# A minibinder on the helices of a PsrA-like protein

The surface this binder covers is built mostly from helices, with aromatic and aliphatic side chains bordered by arginines. It belongs to a PsrA tetracycline repressor-like C-terminal domain-containing protein from Novosphingobium sp., and the sequence shown may be just one domain of it. All structures and binding outcomes here come from computation, and none has been measured in the laboratory.

Target: MLDRADRTVERWIGAMMECCPAFTREDAIWAFSFMIGAIYSWQLIDHRYDRMIGAKSSQTMDRVNADIVEFCCSGIHAMAALRTPRA

Starting binder, 92 residues: MSLEEYLDFVEKMKPKSPEELLKYFVGFGPYFNPPGGNYIAFPFKEKDENGKPKYYFLIFNIFDEDDFYEEEFDDLDDFVEFLEEKGLLKRP

Predicted structure:
Amino acid sequence: MLDRADRTVERWIGAMMECCPAFTREDAIWAFSFMIGAIYSWQLIDHRYDRMIGAKSSQTMDRVNADIVEFCCSGIHAMAALRTPRA
Amino acid sequence: MSLEEYLDFVEKMKPKSPEELLKYFVGFGPYFNPPGGNYIAFPFKEKDENGKPKYYFLIFNIFDEDDFYEEEFDDLDDFVEFLEEKGLLKRP
Repeated sequence: MLDRADRTVERWIGAMMECCPAFTREDAIWAFSFMIGAIYSWQLIDHRYDRMIGAKSSQTMDRVNADIVEFCCSGIHAMAALRTPRA
Repeated sequence: MSLEEYLDFVEKMKPKSPEELLKYFVGFGPYFNPPGGNYIAFPFKEKDENGKPKYYFLIFNIFDEDDFYEEEFDDLDDFVEFLEEKGLLKRP
């Protein structure tokens, strides 16, 4: 297997498990994938959002990144809460 | 945050919270998407078997696990110059 790529991906998955001890490894993989998806959708899409808006978006990358962080952190906390039963 | 702070974090990967993890992830984390591509790029650092730092820029395809490329640097100044050429040092 490609050792360097594996090291990087496993480090980020491991970091997710470190800060979310309620997660299984599979949970951490999905959370990581959602983070990538959120960031990547902004960067990958060919400005489809400008067409929907009807003009070029006025959003800056810094503001989009801040919104993505808040969105993902809230989602990660929700995933962790669902996996931390309180009896 | 500085590039060196980021590189030290990703070498250890010990976040205390999802907020800290995401702070580093989006600061210098993975996004480089050339037109028409589905690639993610990560700058990172690790030490070799002699304790000497190595610097990497890993690029991989999110839809094809076997499709990735890597640039390796022994010298931080060369790594910084490479990142400047790619426009990645302007993020913070």

Every mutation is in the binder, and target residues are always identified as the target's. Each mutant is made from and compared with the template, the best design so far, which begins as the starting binder.

## The first strand, the second helix and nearby loops

What does Y39I/K45Y, a pair of mutations in the first strand, do?

Prediction: The mutant ranks about the same, and the template stays. Y39 has no steady contact, and isoleucine there only grazes the target's Y40. K45 brushes the target's R11, while Y45 makes a backbone hydrogen bond to it. Elsewhere, K14 reaches the target's E18 and V10 leaves the target's W12, so gains and losses may cancel.

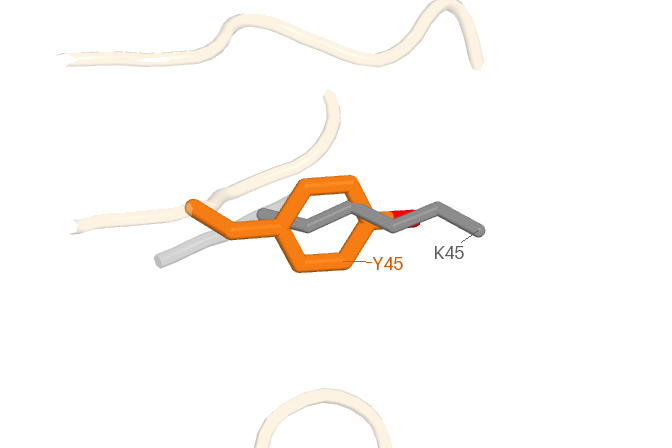
K45Y, with the old side chain gray and the new one orange; target residues, blue in these close-ups, are too distant to be drawn here. Here and below, any dashes link polar atoms that lie close in one sampled model; a bond that most other predictions lack is treated as absent in the text.

How does P15I/Y24I, in a loop and the second helix, fare?

Prediction: It ranks far worse and is discarded. In the template, P15 rests against the target's A15 and C19, and Y24 lightly touches the target's W12. The mutant cannot be placed on the target with confidence, so it has no new contacts to interpret. Proline may hold the loop in shape, or tyrosine may support the binder's fold, but the paired change cannot tell us which matters.

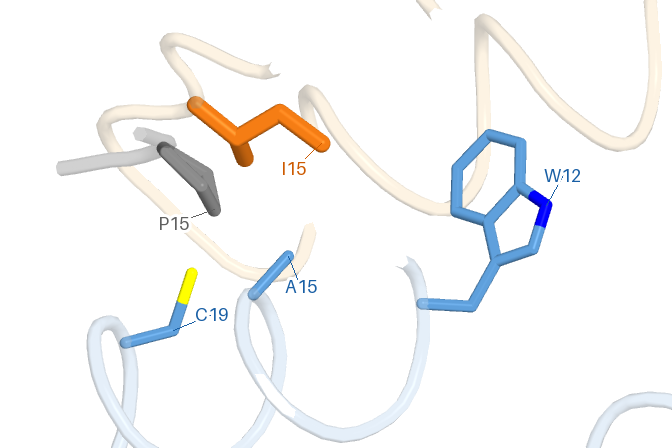
P15I beside the target's W12, A15 and C19.

What happens when K23E reverses a charge in the second helix?

Prediction: The ranking hardly moves, and lysine stays. K23 has no steady partner, and glutamate just reaches the target's V69, while F44 picks up the target's R4. Neither charge forms a salt bridge, which probably explains the indifference.

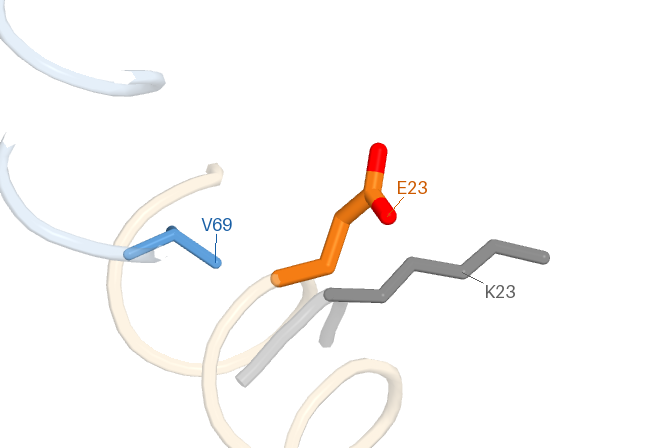
K23E near the target's V69.

## The binder's sheet and its loops

What comes of Y31R/E72Q, in a loop and the third strand?

Prediction: This mutant ranks level with the template and is not kept. Position 31 loses its faint contact with the target's Q43. The salt bridge from E72 to the target's R4 fades to a light touch with neutral glutamine. F44 gains the target's R4, and L58 loses the target's T8. The bridge seems dispensable, perhaps because E70 also pairs with that arginine in the template.

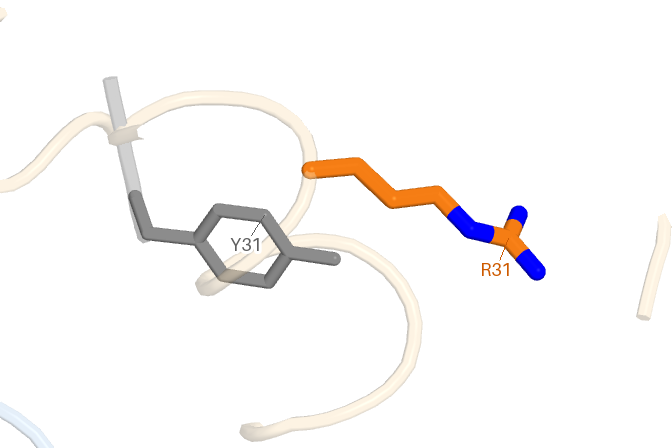
Y31R, with the old binder laid onto the new pose and no target residue near enough to draw.

Does I40L/I62L, in the first strand and a loop, change anything?

Prediction: There is no real change in rank, so both isoleucines remain. I40 lies against the target's I36 and I62 against the target's Y40, whereas each leucine reaches both. K14 also gains the target's E18. Isoleucine and leucine are equally large and similarly greasy, and this patch appears to accept either shape.

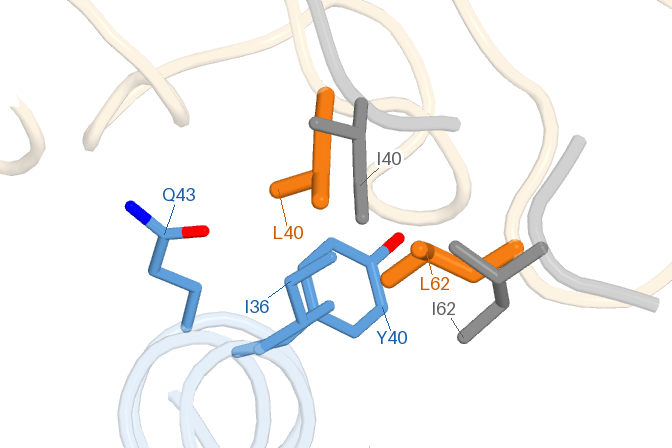
I40L/I62L with the target's I36, Y40 and Q43.

What is the effect of F68V in the third strand?

Prediction: The mutant ranks about even and is set aside. The phenylalanine ring covers the target's L2 and A5, while the shorter valine holds no steady contact. Again F44 gains the target's R4 and L58 loses the target's T8. The ring's packing near the start of the target chain apparently contributes little.

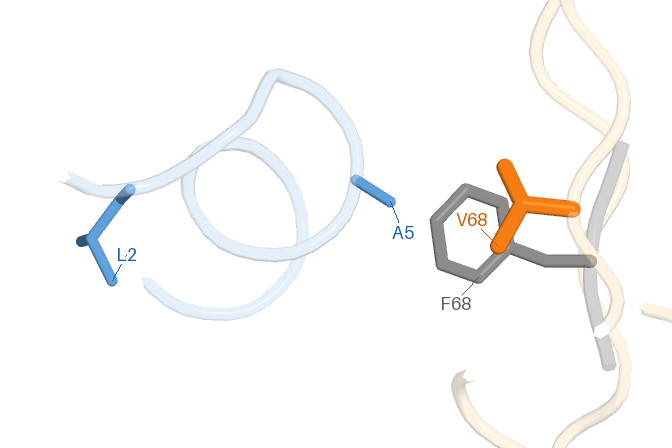
F68V beside the target's L2 and A5.

And E46N, in the first strand?

Prediction: It ranks worse, and glutamate is retained. E46 forms salt bridges with the target's R7 and R11, but asparagine, shorter and uncharged, only skims R11 of the target. L21 and F68 also lose their contacts with the target's A15 and A5, respectively. The likely lesson is that a carboxylate serving two arginines helps seat the binder.

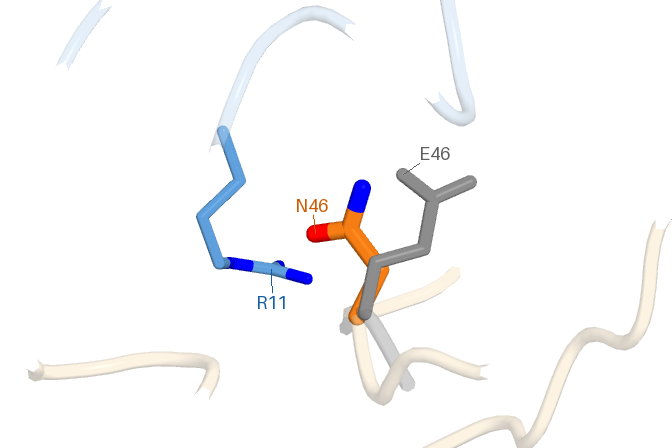
E46N and the target's R11, with the old binder laid onto the new pose.

Where does Y31W/F68G, in a loop and the third strand, land?

Prediction: It lands at about the template's rank and is not adopted. Tryptophan, like tyrosine, makes only glancing contact with the target's Q43. Glycine gives up the packing against the target's L2 and A5, while F44 gains the target's R4. Together with F68V, this suggests that the binder can do without a ring at 68.

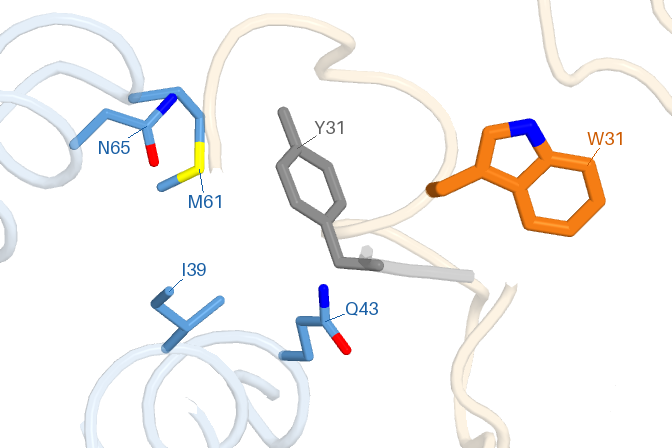
Y31W among the target's I39, Q43, M61 and N65.

## The binder's helices and the surrounding contacts

What does P18L do in the second helix?

Prediction: This mutant ranks better and becomes the template. Proline contacts the target's C19, I76 and H77. Leucine keeps all three and adds the target's M16, C20 and C73, and nearby L22 gains the target's I76. The longer nonpolar side chain probably fills this largely hydrophobic, sulfur-rich pocket more completely. The improvement comes even though E19 loses its contact with the target's C73 and its hydrogen bond to the target's H77, and L58 loses the target's T8.

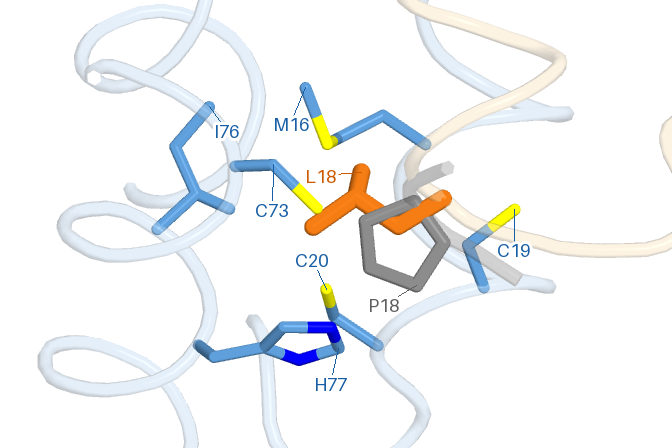
P18L among the target's M16, C19, C20, C73, I76 and H77.

How does V26A/I40L, in the second helix and first strand, compare?

Prediction: The two designs rank much alike, so the template keeps P18L as its only change. V26 sits against the target's I39, N65 and V69, while alanine only brushes these and the target's M35. Leucine at 40 preserves the contact with the target's I36. E46 adds a salt bridge to the target's R4, and F44 loses the target's T8. Snug packing at 26 seems unnecessary, although the new bridge could mask a cost.

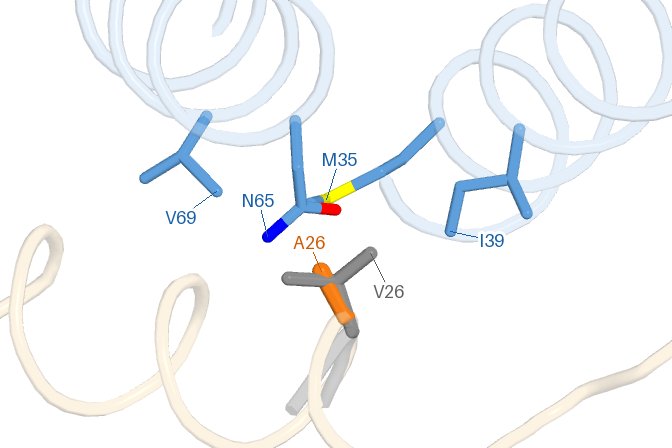
V26A facing the target's M35, I39, N65 and V69.

What follows from V10Y in the first helix?

Prediction: The rank is essentially unchanged, and valine stays. V10 leans on the target's W12. Tyrosine contacts the target's T8, R11 and W12, with a hydrogen bond to the threonine and a backbone hydrogen bond to the arginine. E11 and Y56 add hydrogen bonds to the target's R11 and R4, respectively, and F32 meets the target's I36. The contacts do not explain why so many additions bring no advantage.

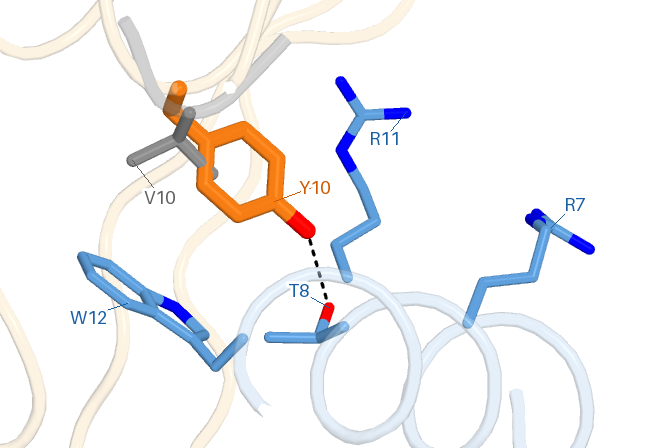
V10Y with the target's R7, T8, R11 and W12.

## The strands and their connecting loops

Does E65D, in a loop, make a difference?

Prediction: It ranks no differently and is dropped. Neither residue has a steady contact with the target, so shortening the side chain while keeping its charge presumably leaves the interface alone.

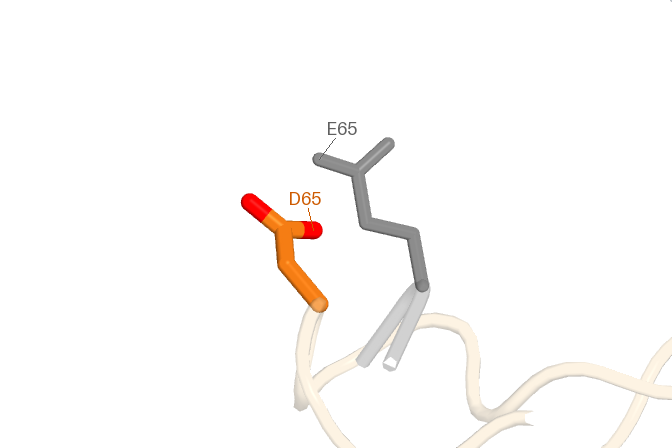
E65D, with no target residue close enough to be drawn.

What about F44I/F68Y, in the first and third strands?

Prediction: The pair ranks better, and both mutations join P18L in the template. F44 lies against the target's R4 and T8, while isoleucine keeps only the arginine. Position 68 shifts from the target's M1 and L2 to the target's A5. Around them, E46 gains a salt bridge and Y56 a hydrogen bond to the target's R4, and L58 regains the target's T8. The sheet may settle more favorably around that arginine, though neither mutation can be credited alone.

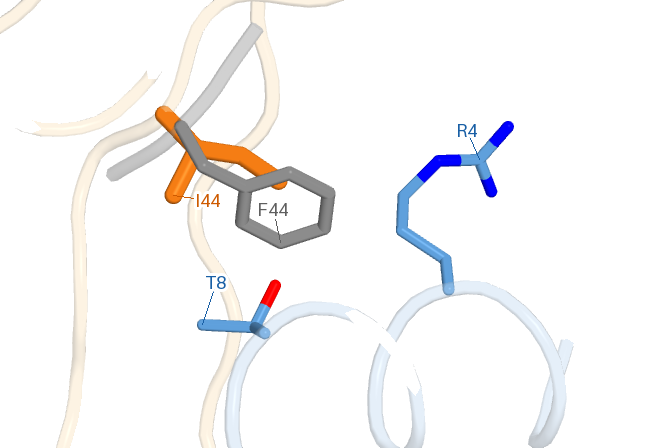
F44I beside the target's R4 and T8.

How does G29A/Y68F, in a loop and the third strand, turn out?

Prediction: The mutant ranks on a par with the template, which is kept. Neither glycine nor alanine at 29 steadily touches the target, and restoring phenylalanine at 68 loses the contact with the target's A5. This hints that F44I matters more than F68Y in the preceding mutant, but the accompanying G29A leaves room for doubt.

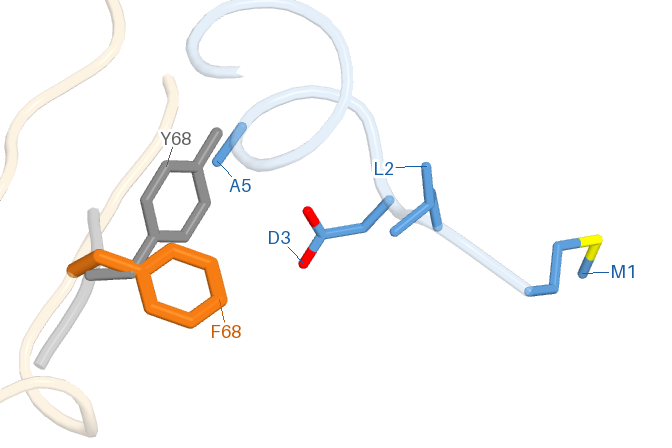
Y68F near the target's M1, L2, D3 and A5.

What does L58V do in the second strand?

Prediction: Its rank is about the same, so leucine remains. L58 presses against the target's R4 and T8, whereas the shorter valine merely grazes the target's A5. F42 takes up contact with the target's A5 as Y68 loses it. Neighboring side chains may compensate for the smaller residue.

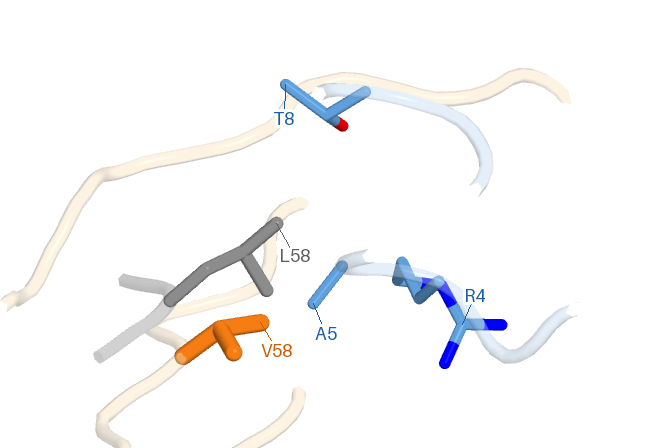
L58V with the target's R4, A5 and T8.

## The first helix and the loop before the sheet

Is the ranking affected by Y6H in the first helix?

Prediction: Not appreciably, and the template stands. Tyrosine makes marginal contact with the target's W12, and histidine makes no steady contact at all. L58 also slips off the target's T8. Position 6 is probably too peripheral for this swap to count.

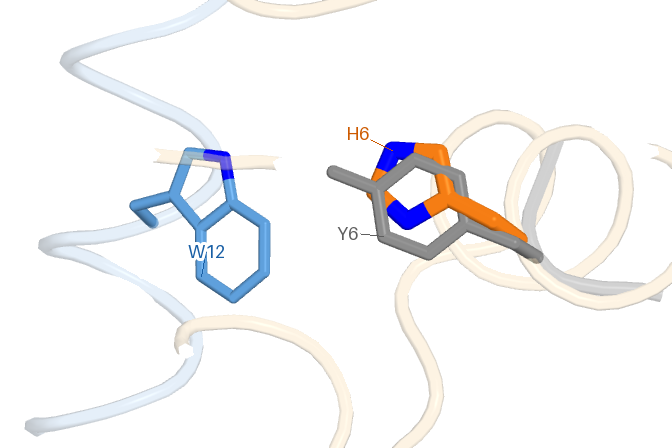
Y6H near the target's W12.

What results from G37P/N38P, in the loop leading into the first strand?

Prediction: The double mutant ranks better and is carried forward as the template. G37 makes a backbone hydrogen bond to the target's Y40, which N38 only brushes. In the mutant, P37 stacks against the target's Y40 and L44, and P38 supplies a backbone hydrogen bond to that tyrosine. Proline offers a nonpolar ring and restricts the backbone, so the pair may both add packing and hold the loop in a suitable shape. Their separate contributions are unknown.

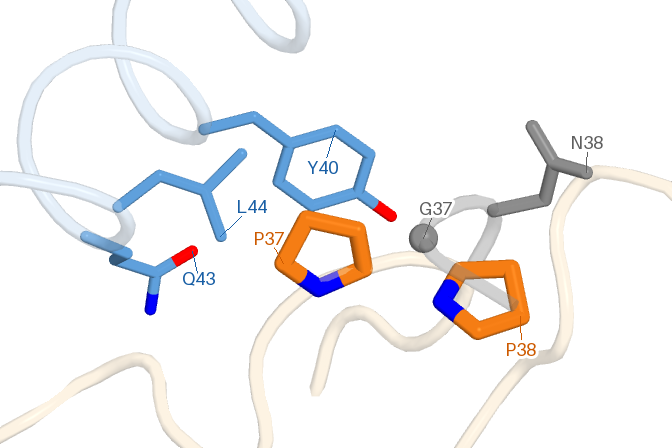
G37P/N38P beside the target's Y40, Q43 and L44.

How does V10L, in the first helix, fare?

Prediction: It ranks far worse, and valine is kept. Both side chains contact the target's W12, but three contacts vanish elsewhere: P15 with the target's C19, the E46 salt bridge with the target's R11, and F60 with the target's V9. Size alone is an unlikely cause, since the larger tyrosine is tolerated in an earlier template. Leucine's particular shape may shift the binder in this template, though its own contact does not explain so large a drop.

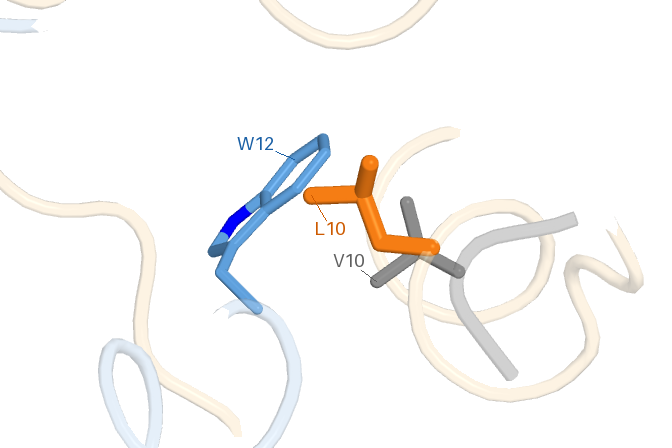
V10L against the target's W12.

## The whole interface

The best design carries P18L/G37P/N38P/F44I/F68Y. It ranks far better than the starting binder, and its predicted interface is confident.

Final binder: MSLEEYLDFVEKMKPKSLEELLKYFVGFGPYFNPPGPPYIAFPIKEKDENGKPKYYFLIFNIFDEDDYYEEEFDDLDDFVEFLEEKGLLKRP

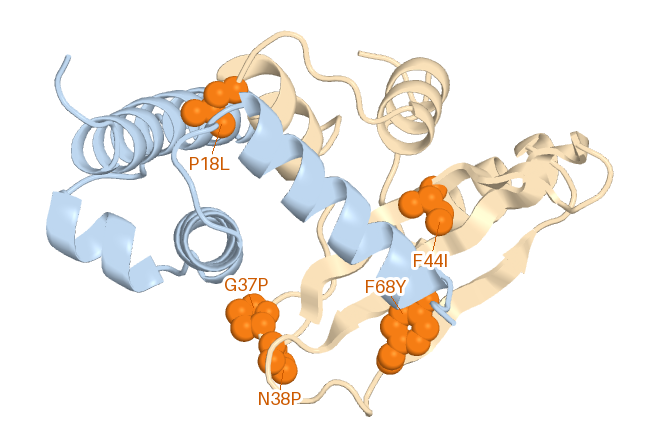
The final complex, with the target pale blue, the binder pale orange and the side chains that differ from the start as orange spheres.

The predictions favor a nonpolar center, with leucine at binder position 18 filling the pocket formed by the target's M16, C19, C20, C73, I76 and H77. Beside it, the binder's L21, L22 and F25 cover a hydrophobic surface that includes the target's W12, M35 and I36, although these three positions are not tested by mutation.

Around that center, the predictions favor glutamate at 46 facing the target's R4, R7 and R11, and prolines at 37 and 38 by the target's Y40 and L44. Isoleucine at 44 with tyrosine at 68 is favored as a pair, while valine suffices at 10, against the target's W12. Positions 6, 23, 26, 31, 40, 58, 62 and 68 tolerate the alternatives tried, and extra contacts do not by themselves improve predicted binding. The changes to avoid are the neutral asparagine at 46, leucine at 10, and replacing P15 and Y24 together with isoleucine.